Nanobody variants against ribose 5-phosphate isomerase

The target was a Clostridiaceae protein annotated as ribose 5-phosphate isomerase, and the sequence used may represent only one domain. Its site was largely helical, with hydrophobic side chains lying among polar and charged ones.

Target sequence: MKRYFNDKEKVYSKIINMLCKYQGLSKKELLSILKDESCRYLFFLLVNKYECYDLDILKRDFPSVNKNNMKNNIKKAKEKLLLNKHIRDMYFEAEEVIDRAK

Starting nanobody (VHH) sequence: QVQLQESGGGLVQAGGSLRLSCTTSGFSFELFHMSWFRQAPGEEREFVGEISNRGSNTRYADSVKGRFTISRDNAKNTFYLQMNSLKTEDTAVYYCARKLLLAGIKTSPRFYSPWGQGTQVTVSS

The two are predicted to dock like this:
């Protein structure tokens, strides 16, 4: 249990660090960008892909997240990807940045 | 050090053409959407157009659609704005900017960092 949680927290931290590093942003600046709902849903989809979409991990940075809205957040993000090629391109760019860290 | 530098601005007659370049360094250019903005005196910066990281998709403000074309050369870390059928209303300082990851369809200036110094384009009647 603790090892499982620590692995997820490490992956989450890596995602944050890579997004900040490749853009020259502090974590505070990144979180400010993610205050925009559509940007935040893309970030949640990214975190979900890497299996660290977890309430205990996310709630420190995103206080509005709760069990009730977590599934709906992913559903909304997937709908946006299906309907908008520009959003798909932006998501895959972020995914490529994270993949380069491996 | 991340740097963006515009070039190719100048004075041109209405109906003419001009090509701007934005040369970049200090980051993985091929990972990012890149955009052109412009700013006329006394106005806020206005989105002109944007090109995807691999160049497969472009989009433009309605005011320039059909007249302006964005392209990129990832081997040279450079992207371009070809401006045709120029109007006096196109007079502005033109800036290139790197779009932040996960910004989606947003075109507000806060979703871009860093910015170039700008290059003046003046269209005379």
């Amino acid at each position: 249990m603790k090892r499982y949680f620590n692995d997820k927290e490490k992956v989450y931290s890596k995602i944050i660090n890579m997004l900040c590093k490749y853009q020259g942003l502090s974590k505070k600046e990144l979180l400010s960008i993610l205050k925009d709902e559509s940007c935040r849903y893309l970030f949640f989809l990214l975190v979900n892909k890497y299996e660290c979409y977890d309430l205990d991990i996310l709630k420190r940075d995103f206080p509005s997240v709760n069990k009730n809205n977590m599934k709906n957040n992913i559903k909304k993000a997937k709908e946006k990807l299906l309907l908008n090629k520009h959003i798909r391109d932006m998501y895959f760019e972020a995914e490529e940045v994270i993949d380069r860290a491996k | 050090q991340v740097q963006l530098q515009e070039s190719g601005g100048g004075l041109v007659q209405a109906g003419g053409s001009l090509r701007l370049s934005c040369t970049t360094s200090g980051f993985s250019f091929e990972l990012f959407h890149m955009s052109w903005f412009r700013q006329a005196p006394g106005e806020e910066r206005e989105f002109v157009g944007e090109i995807s990281n691999r160049g497969s998709n472009t989009r433009y403000a309605d005011s320039v659609k059909g007249r302006f074309t964005i392209s990129r050369d990832n081997a040279k870390n450079t992207f371009y704005l070809q401006m045709n059928s120029l109007k006096t209303e196109d007079t502005a300082v033109y800036y290139c900017a790197r779009k932040l990851l996960l910004a989606g369809i947003k075109t507000s200036p806060r979703f871009y960092s860093p910015w170039g110094q700008g290059t003046q384009v003046t269209v005379s009647s």

All three of the binder's complementarity-determining regions (CDRs) met the site. CDR1 lay along target residues including Tyr22, Glu93 and Arg100, CDR2 faced the target helix from Lys85 to Glu96, and CDR3 reached target Gln23, Ile33, Asp36, Leu42 and their neighbours. All structures and outcomes here were computed predictions, untested by experiment. Each variant was made by editing the best binder so far, called the current lead, and was compared with it.

1. The edit p.Leu101Val reduced predicted binding. In CDR3, Leu101 had packed against target Gln23, Glu93 and Val97. Valine kept the backbone hydrogen bond to Gln23 but touched target Ala94 instead of Val97, and binder His33 and Arg110 also lost contacts. The shorter side chain probably fitted less well.

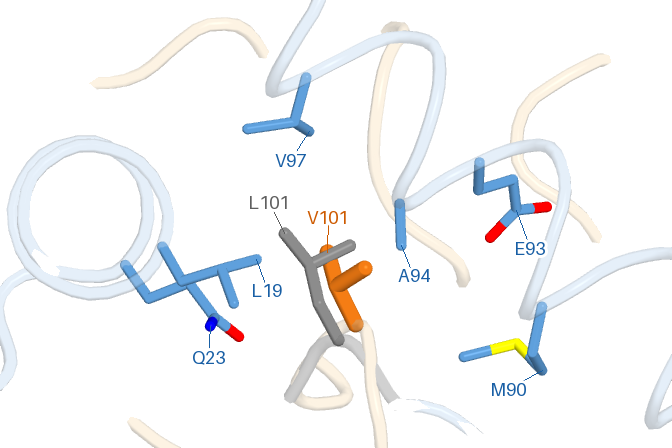
The edit p.Leu101Val, with the old side chain in gray, the new one in orange, and target residues including Gln23, Ala94 and Val97 in blue. Here and below, any dashes link polar atoms that lie close in one sampled model; some don't hold up in repeat predictions, and the text doesn't count them.

2. With p.Ile105Leu, the nanobody was predicted to bind more tightly. Isoleucine at this CDR3 position had touched only target His86, whereas leucine also reached Asn84 and Ile87. Moving the branch point outward apparently suited this surface, and the variant became the current lead.

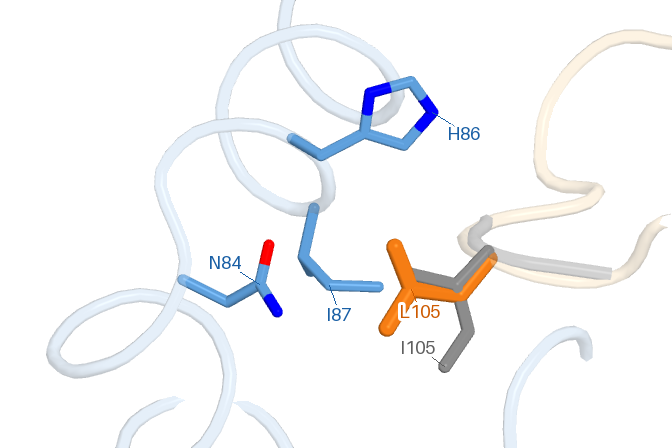
The edit p.Ile105Leu beside target Asn84, His86 and Ile87.

3. The edit p.Phe111Asn caused a large predicted loss. The CDR3 phenylalanine had covered target Ile33, Asp36 and Cys39, packing that a small polar amide probably could not replace. The variant could not be placed reliably on the target.

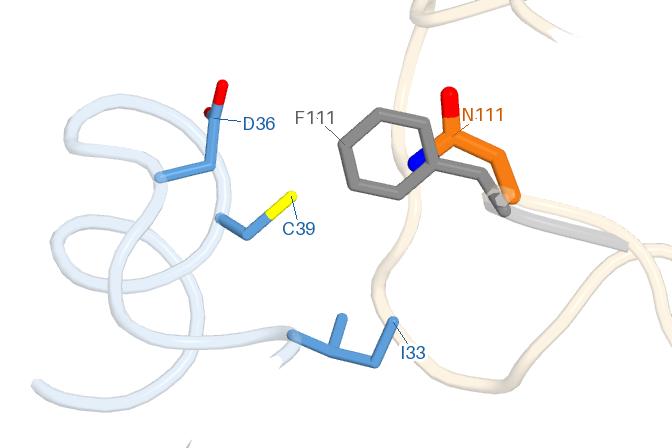
The edit p.Phe111Asn, superimposed on the earlier design's pose, with target Ile33, Asp36 and Cys39.

4. Together, p.His33Phe + p.Asn53Thr improved predicted binding. In CDR1, phenylalanine gave up histidine's contact and hydrogen bond with target Glu93, kept Asp89 and Met90, and gained His86. In CDR2, threonine added a hydrogen bond to target Glu93 while retaining asparagine's packing there. Neither edit was tested alone, and both entered the current lead.

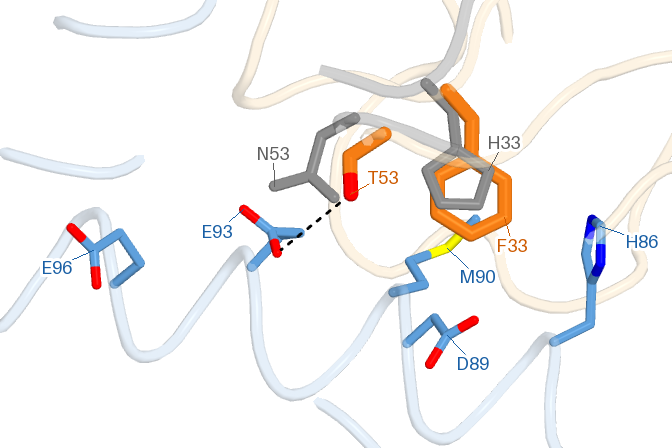
The edits p.His33Phe + p.Asn53Thr near target His86, Asp89, Met90 and Glu93.

5. After p.Asn57Ser, predicted binding was essentially unchanged. The CDR2 asparagine had only grazed target Lys85, His86 and Asp89. Serine formed hydrogen bonds to the latter two, and binder Ser56 gained one to Asp89. These bonds may only have repaid the cost of displacing water, and the edit was not kept.

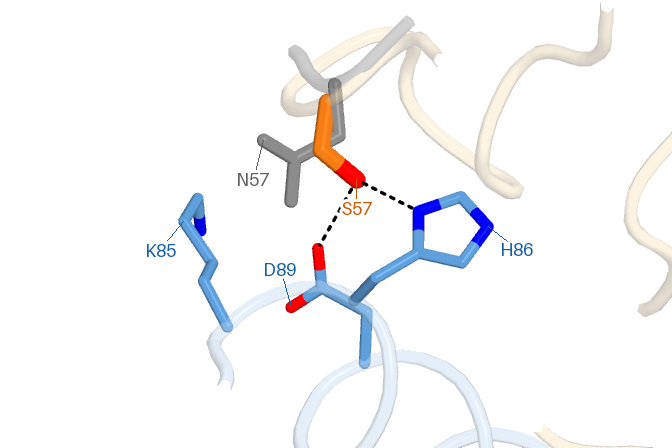
The edit p.Asn57Ser with target Lys85, His86 and Asp89.

6. The p.Phe33Leu variant was predicted to bind more weakly. Leucine retained target His86 and Met90 but lost Asp89, suggesting that a flat ring covered this helix face better than a smaller, branched side chain.

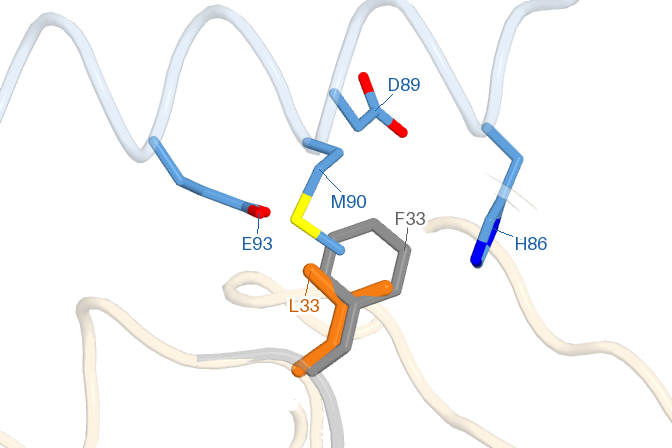
The edit p.Phe33Leu facing target His86, Asp89, Met90 and Glu93.

7. The pair p.Phe33Tyr + p.Lys106Arg gave a predicted loss. Tyrosine kept the ring's contacts, reached target Glu93 and formed a hydrogen bond to Asp89. In CDR3, arginine preserved lysine's packing and salt bridge with target Asp36. The contacts therefore did not explain the loss.

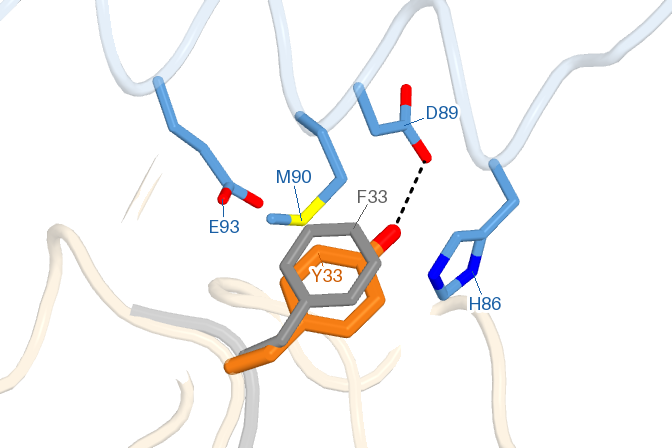
The edit p.Phe33Tyr beside target His86, Asp89, Met90 and Glu93.

8. The edit p.Ser28Gln left predicted binding about the same. Serine in CDR1 had scarcely reached the target, while glutamine lay against its Tyr22 and formed a hydrogen bond to its Arg100. Restraining a flexible side chain may have offset these contacts, and the current lead stood.

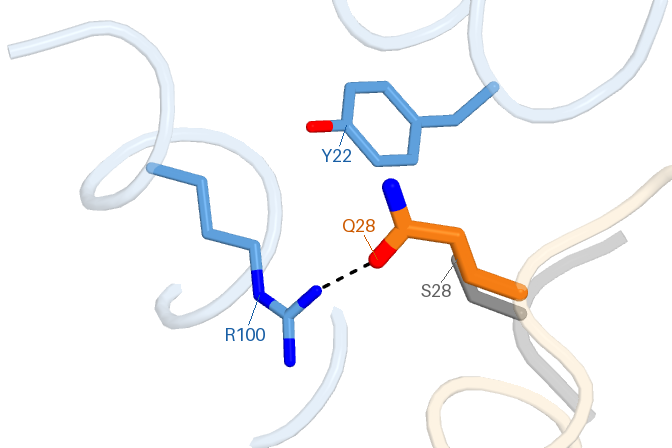
The edit p.Ser28Gln near target Tyr22 and Arg100.

9. With p.Ala103Ile + p.Leu105Phe, predicted binding fell sharply. In CDR3, Ala103 had brushed target Cys39 and Met90, and isoleucine rested against Cys39. Phenylalanine met target Asn84, His86 and Ile87, as leucine had. The added bulk may have crowded the loop, although the contacts showed no clear cause.

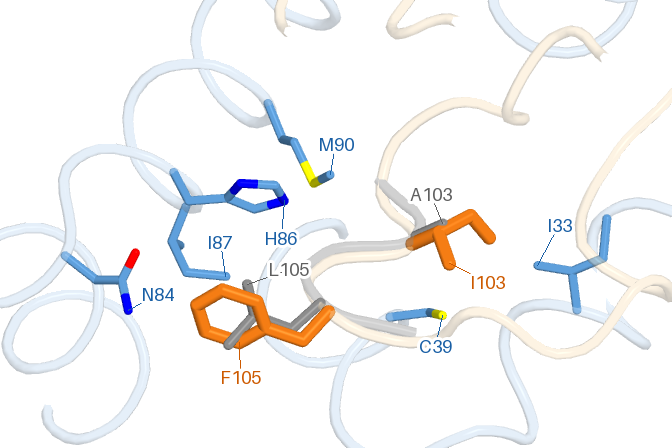
The edits p.Ala103Ile + p.Leu105Phe among target Cys39, Asn84, His86, Ile87 and Met90.

10. The variant p.Leu101Phe + p.Leu102Tyr was predicted to bind much more weakly. In the current lead, binder Leu101 touched target Gln23 and Val97, and its CDR3 neighbour Leu102 sat against target Leu42, Phe43 and Ala94. One or both rings may have been too large for this mostly hydrophobic patch, but no dependable complex emerged.

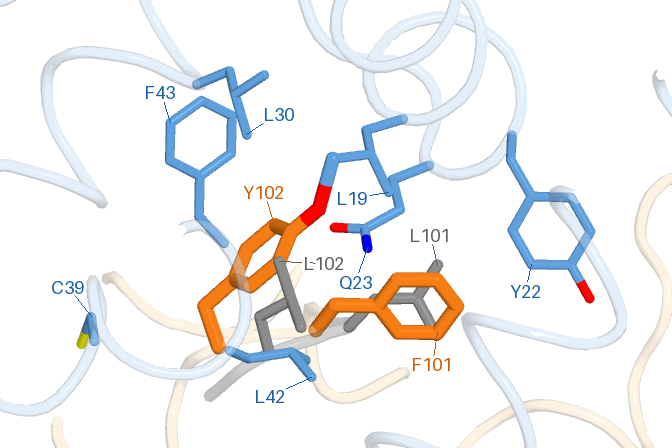
The edits p.Leu101Phe + p.Leu102Tyr with target Tyr22, Gln23, Leu42 and Phe43.

11. Combining p.Glu30Tyr + p.Leu100Gln produced a large predicted loss. Glu30 in CDR1 had formed a salt bridge with target Arg100, and Leu100 in CDR3 had contacted target Gln23, Leu25 and Ile33. Removing the charge, making the leucine position polar, or both could have been responsible. The variant's placement was uncertain.

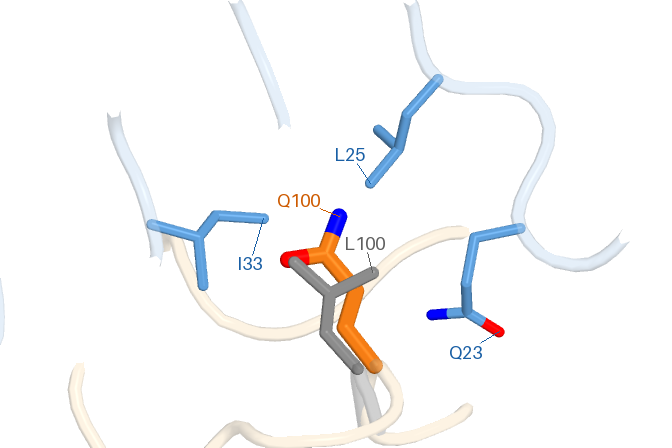
The edit p.Leu100Gln beside target Gln23, Leu25 and Ile33.

12. The edits p.Ser52Lys + p.Ala103Met greatly reduced predicted binding. Ser52 in CDR2 had lightly touched target Asp89, as Ala103 had target Cys39 and Met90. The new contacts could not be assigned with confidence, but one or both small residues may have occupied spaces too tight for a long side chain.

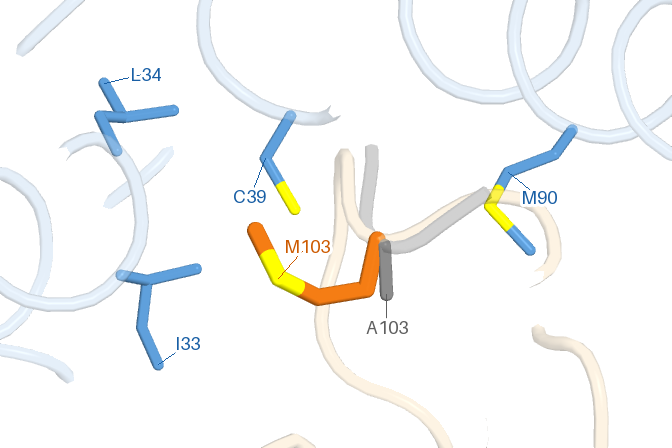
The edit p.Ala103Met, overlaid on the earlier design's pose, with target Ile33, Leu34, Cys39 and Met90.

13. For p.Phe32Leu + p.Gly104Pro, the predicted loss was large. Phe32 in CDR1 had packed against target Tyr22 and Gln23, whereas leucine only skimmed Tyr22 and Glu93. In CDR3, proline met target Asp36 and Cys39, replacing glycine's faint contacts with Leu42 and Met90. Binder Leu101 gained packing while Leu31, Arg98 and Lys106 lost some, suggesting that the missing ring or the stiffer backbone had shifted the loops.

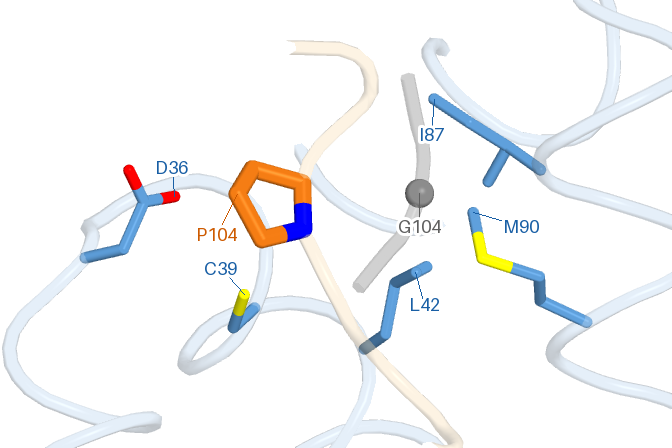
The edit p.Gly104Pro near target Asp36, Cys39, Leu42 and Met90.

14. The variant p.Ser56Tyr + p.Leu105Trp was predicted to bind more weakly. Ser56 in CDR2 had made marginal contact with target Lys85 and Asp89, and tyrosine found no consistent partner. Tryptophan kept target Asn84 and His86 but lost Ile87, so its broad ring may have fitted less well than leucine.

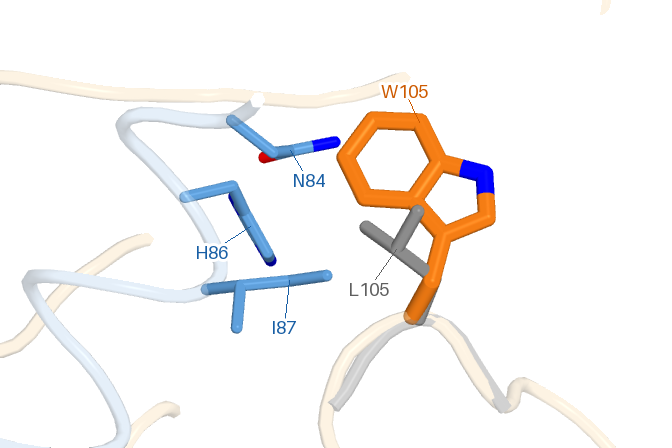
The edit p.Leu105Trp facing target Asn84, His86 and Ile87.

15. The pair p.Thr53Asn + p.Asn57Ser brought a predicted gain. Restored Asn53 packed against target Glu93 without threonine's hydrogen bond. Ser57 turned glancing contacts into packing with target Lys85 and hydrogen bonds to His86 and Asp89, and binder Ser56 again bonded to Asp89. Because p.Asn57Ser alone had been neutral, asparagine appeared to suit position 53 better than threonine, at least alongside Ser57. This variant became the current lead.

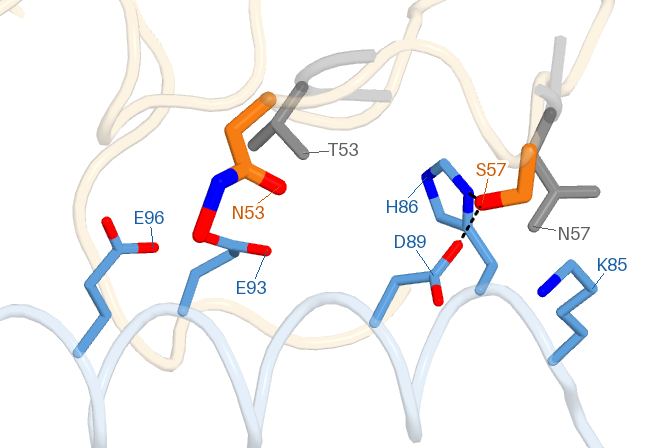
The edits p.Thr53Asn + p.Asn57Ser along target Lys85, His86, Asp89 and Glu93.

16. With p.Phe33Trp + p.Ser57Asn, predicted binding was reduced. Tryptophan formed hydrogen bonds to target Glu93 but no longer packed against it or Asp89. Asparagine kept the bonds to target His86 and Asp89, while its packing moved from Lys85 to His86. Binder Glu50 lost its hold on target His86, and binder Ser56 its bond to Asp89, so a disturbed polar network was a plausible cause.

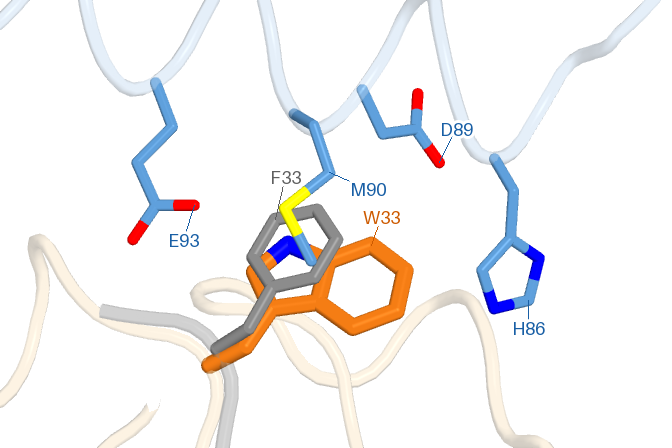
The edit p.Phe33Trp with target His86, Asp89, Met90 and Glu93.

17. The edits p.Phe33Tyr + p.Leu102Gly led to a large predicted loss. Glycine removed the side chain that had met target Leu42, Phe43 and Ala94, and tyrosine added a hydroxyl to the ring that had faced target His86, Asp89, Met90 and Glu93. Lost hydrophobic packing was a likely contributor, but the edits were not separated and the modelled complex was unreliable.

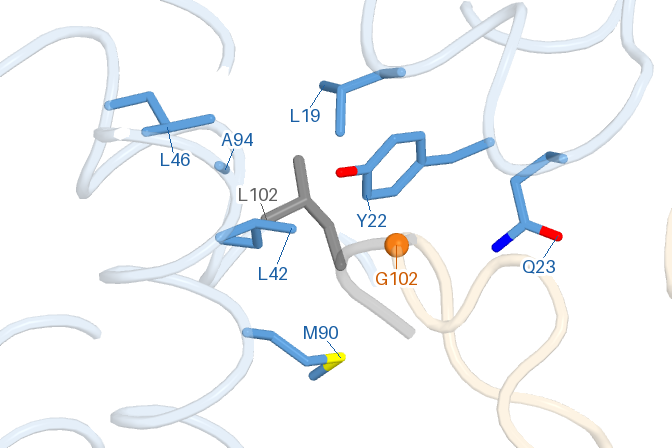
The edit p.Leu102Gly among target Leu19, Leu42, Leu46, Met90 and Ala94.

The best design overall was variant 15. It differed from the start by p.His33Phe + p.Asn57Ser + p.Ile105Leu and was predicted to bind much more tightly, through a confidently modelled interface.

Final sequence: QVQLQESGGGLVQAGGSLRLSCTTSGFSFELFFMSWFRQAPGEEREFVGEISNRGSSTRYADSVKGRFTISRDNAKNTFYLQMNSLKTEDTAVYYCARKLLLAGLKTSPRFYSPWGQGTQVTVSS

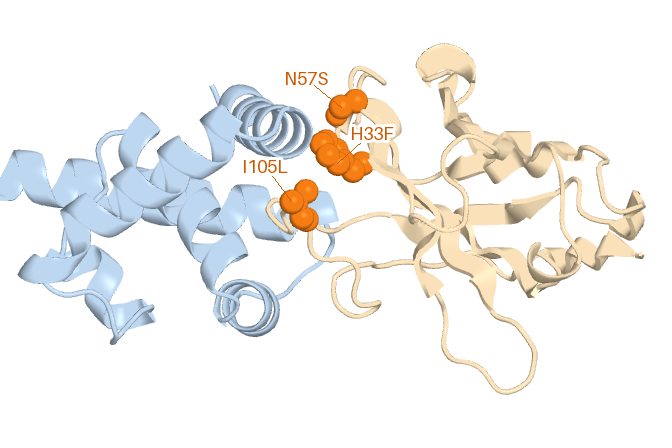
The final complex, with the target in pale blue, the binder in pale orange and the side chains that differ from the start as orange spheres.

For this target, the predictions favored a hydrophobic CDR3. Binder Leu100 and Phe111 covered the region around target Ile33, Leu101 reached target Gln23 and Val97, Leu102 met target Leu42, Phe43 and Ala94, and Leu105 lay against target Asn84, His86 and Ile87. In CDR1, they favored phenylalanine at position 33, over target His86, Asp89 and Met90. Single edits supported the choices at binder positions 33, 101, 105 and 111, while the others rested on paired edits.

Around this core, the favored binder kept Phe32 against target Tyr22 and Gln23, and salt bridges from Glu30 to target Arg100, Arg54 to target Glu96 and Lys106 to target Asp36. Its CDR2 combined Asn53 with small polar residues, Ser56 and Ser57, near target Asp89. The predictions argued against shortening binder Leu101 or Phe33 and against a small polar residue in place of Phe111. Paired edits also counselled against larger rings at binder positions 33, 101, 102 and 105, bulk at 52 or 103, glycine at 102 and proline at 104. Added hydrogen bonds alone were no assurance of a predicted gain.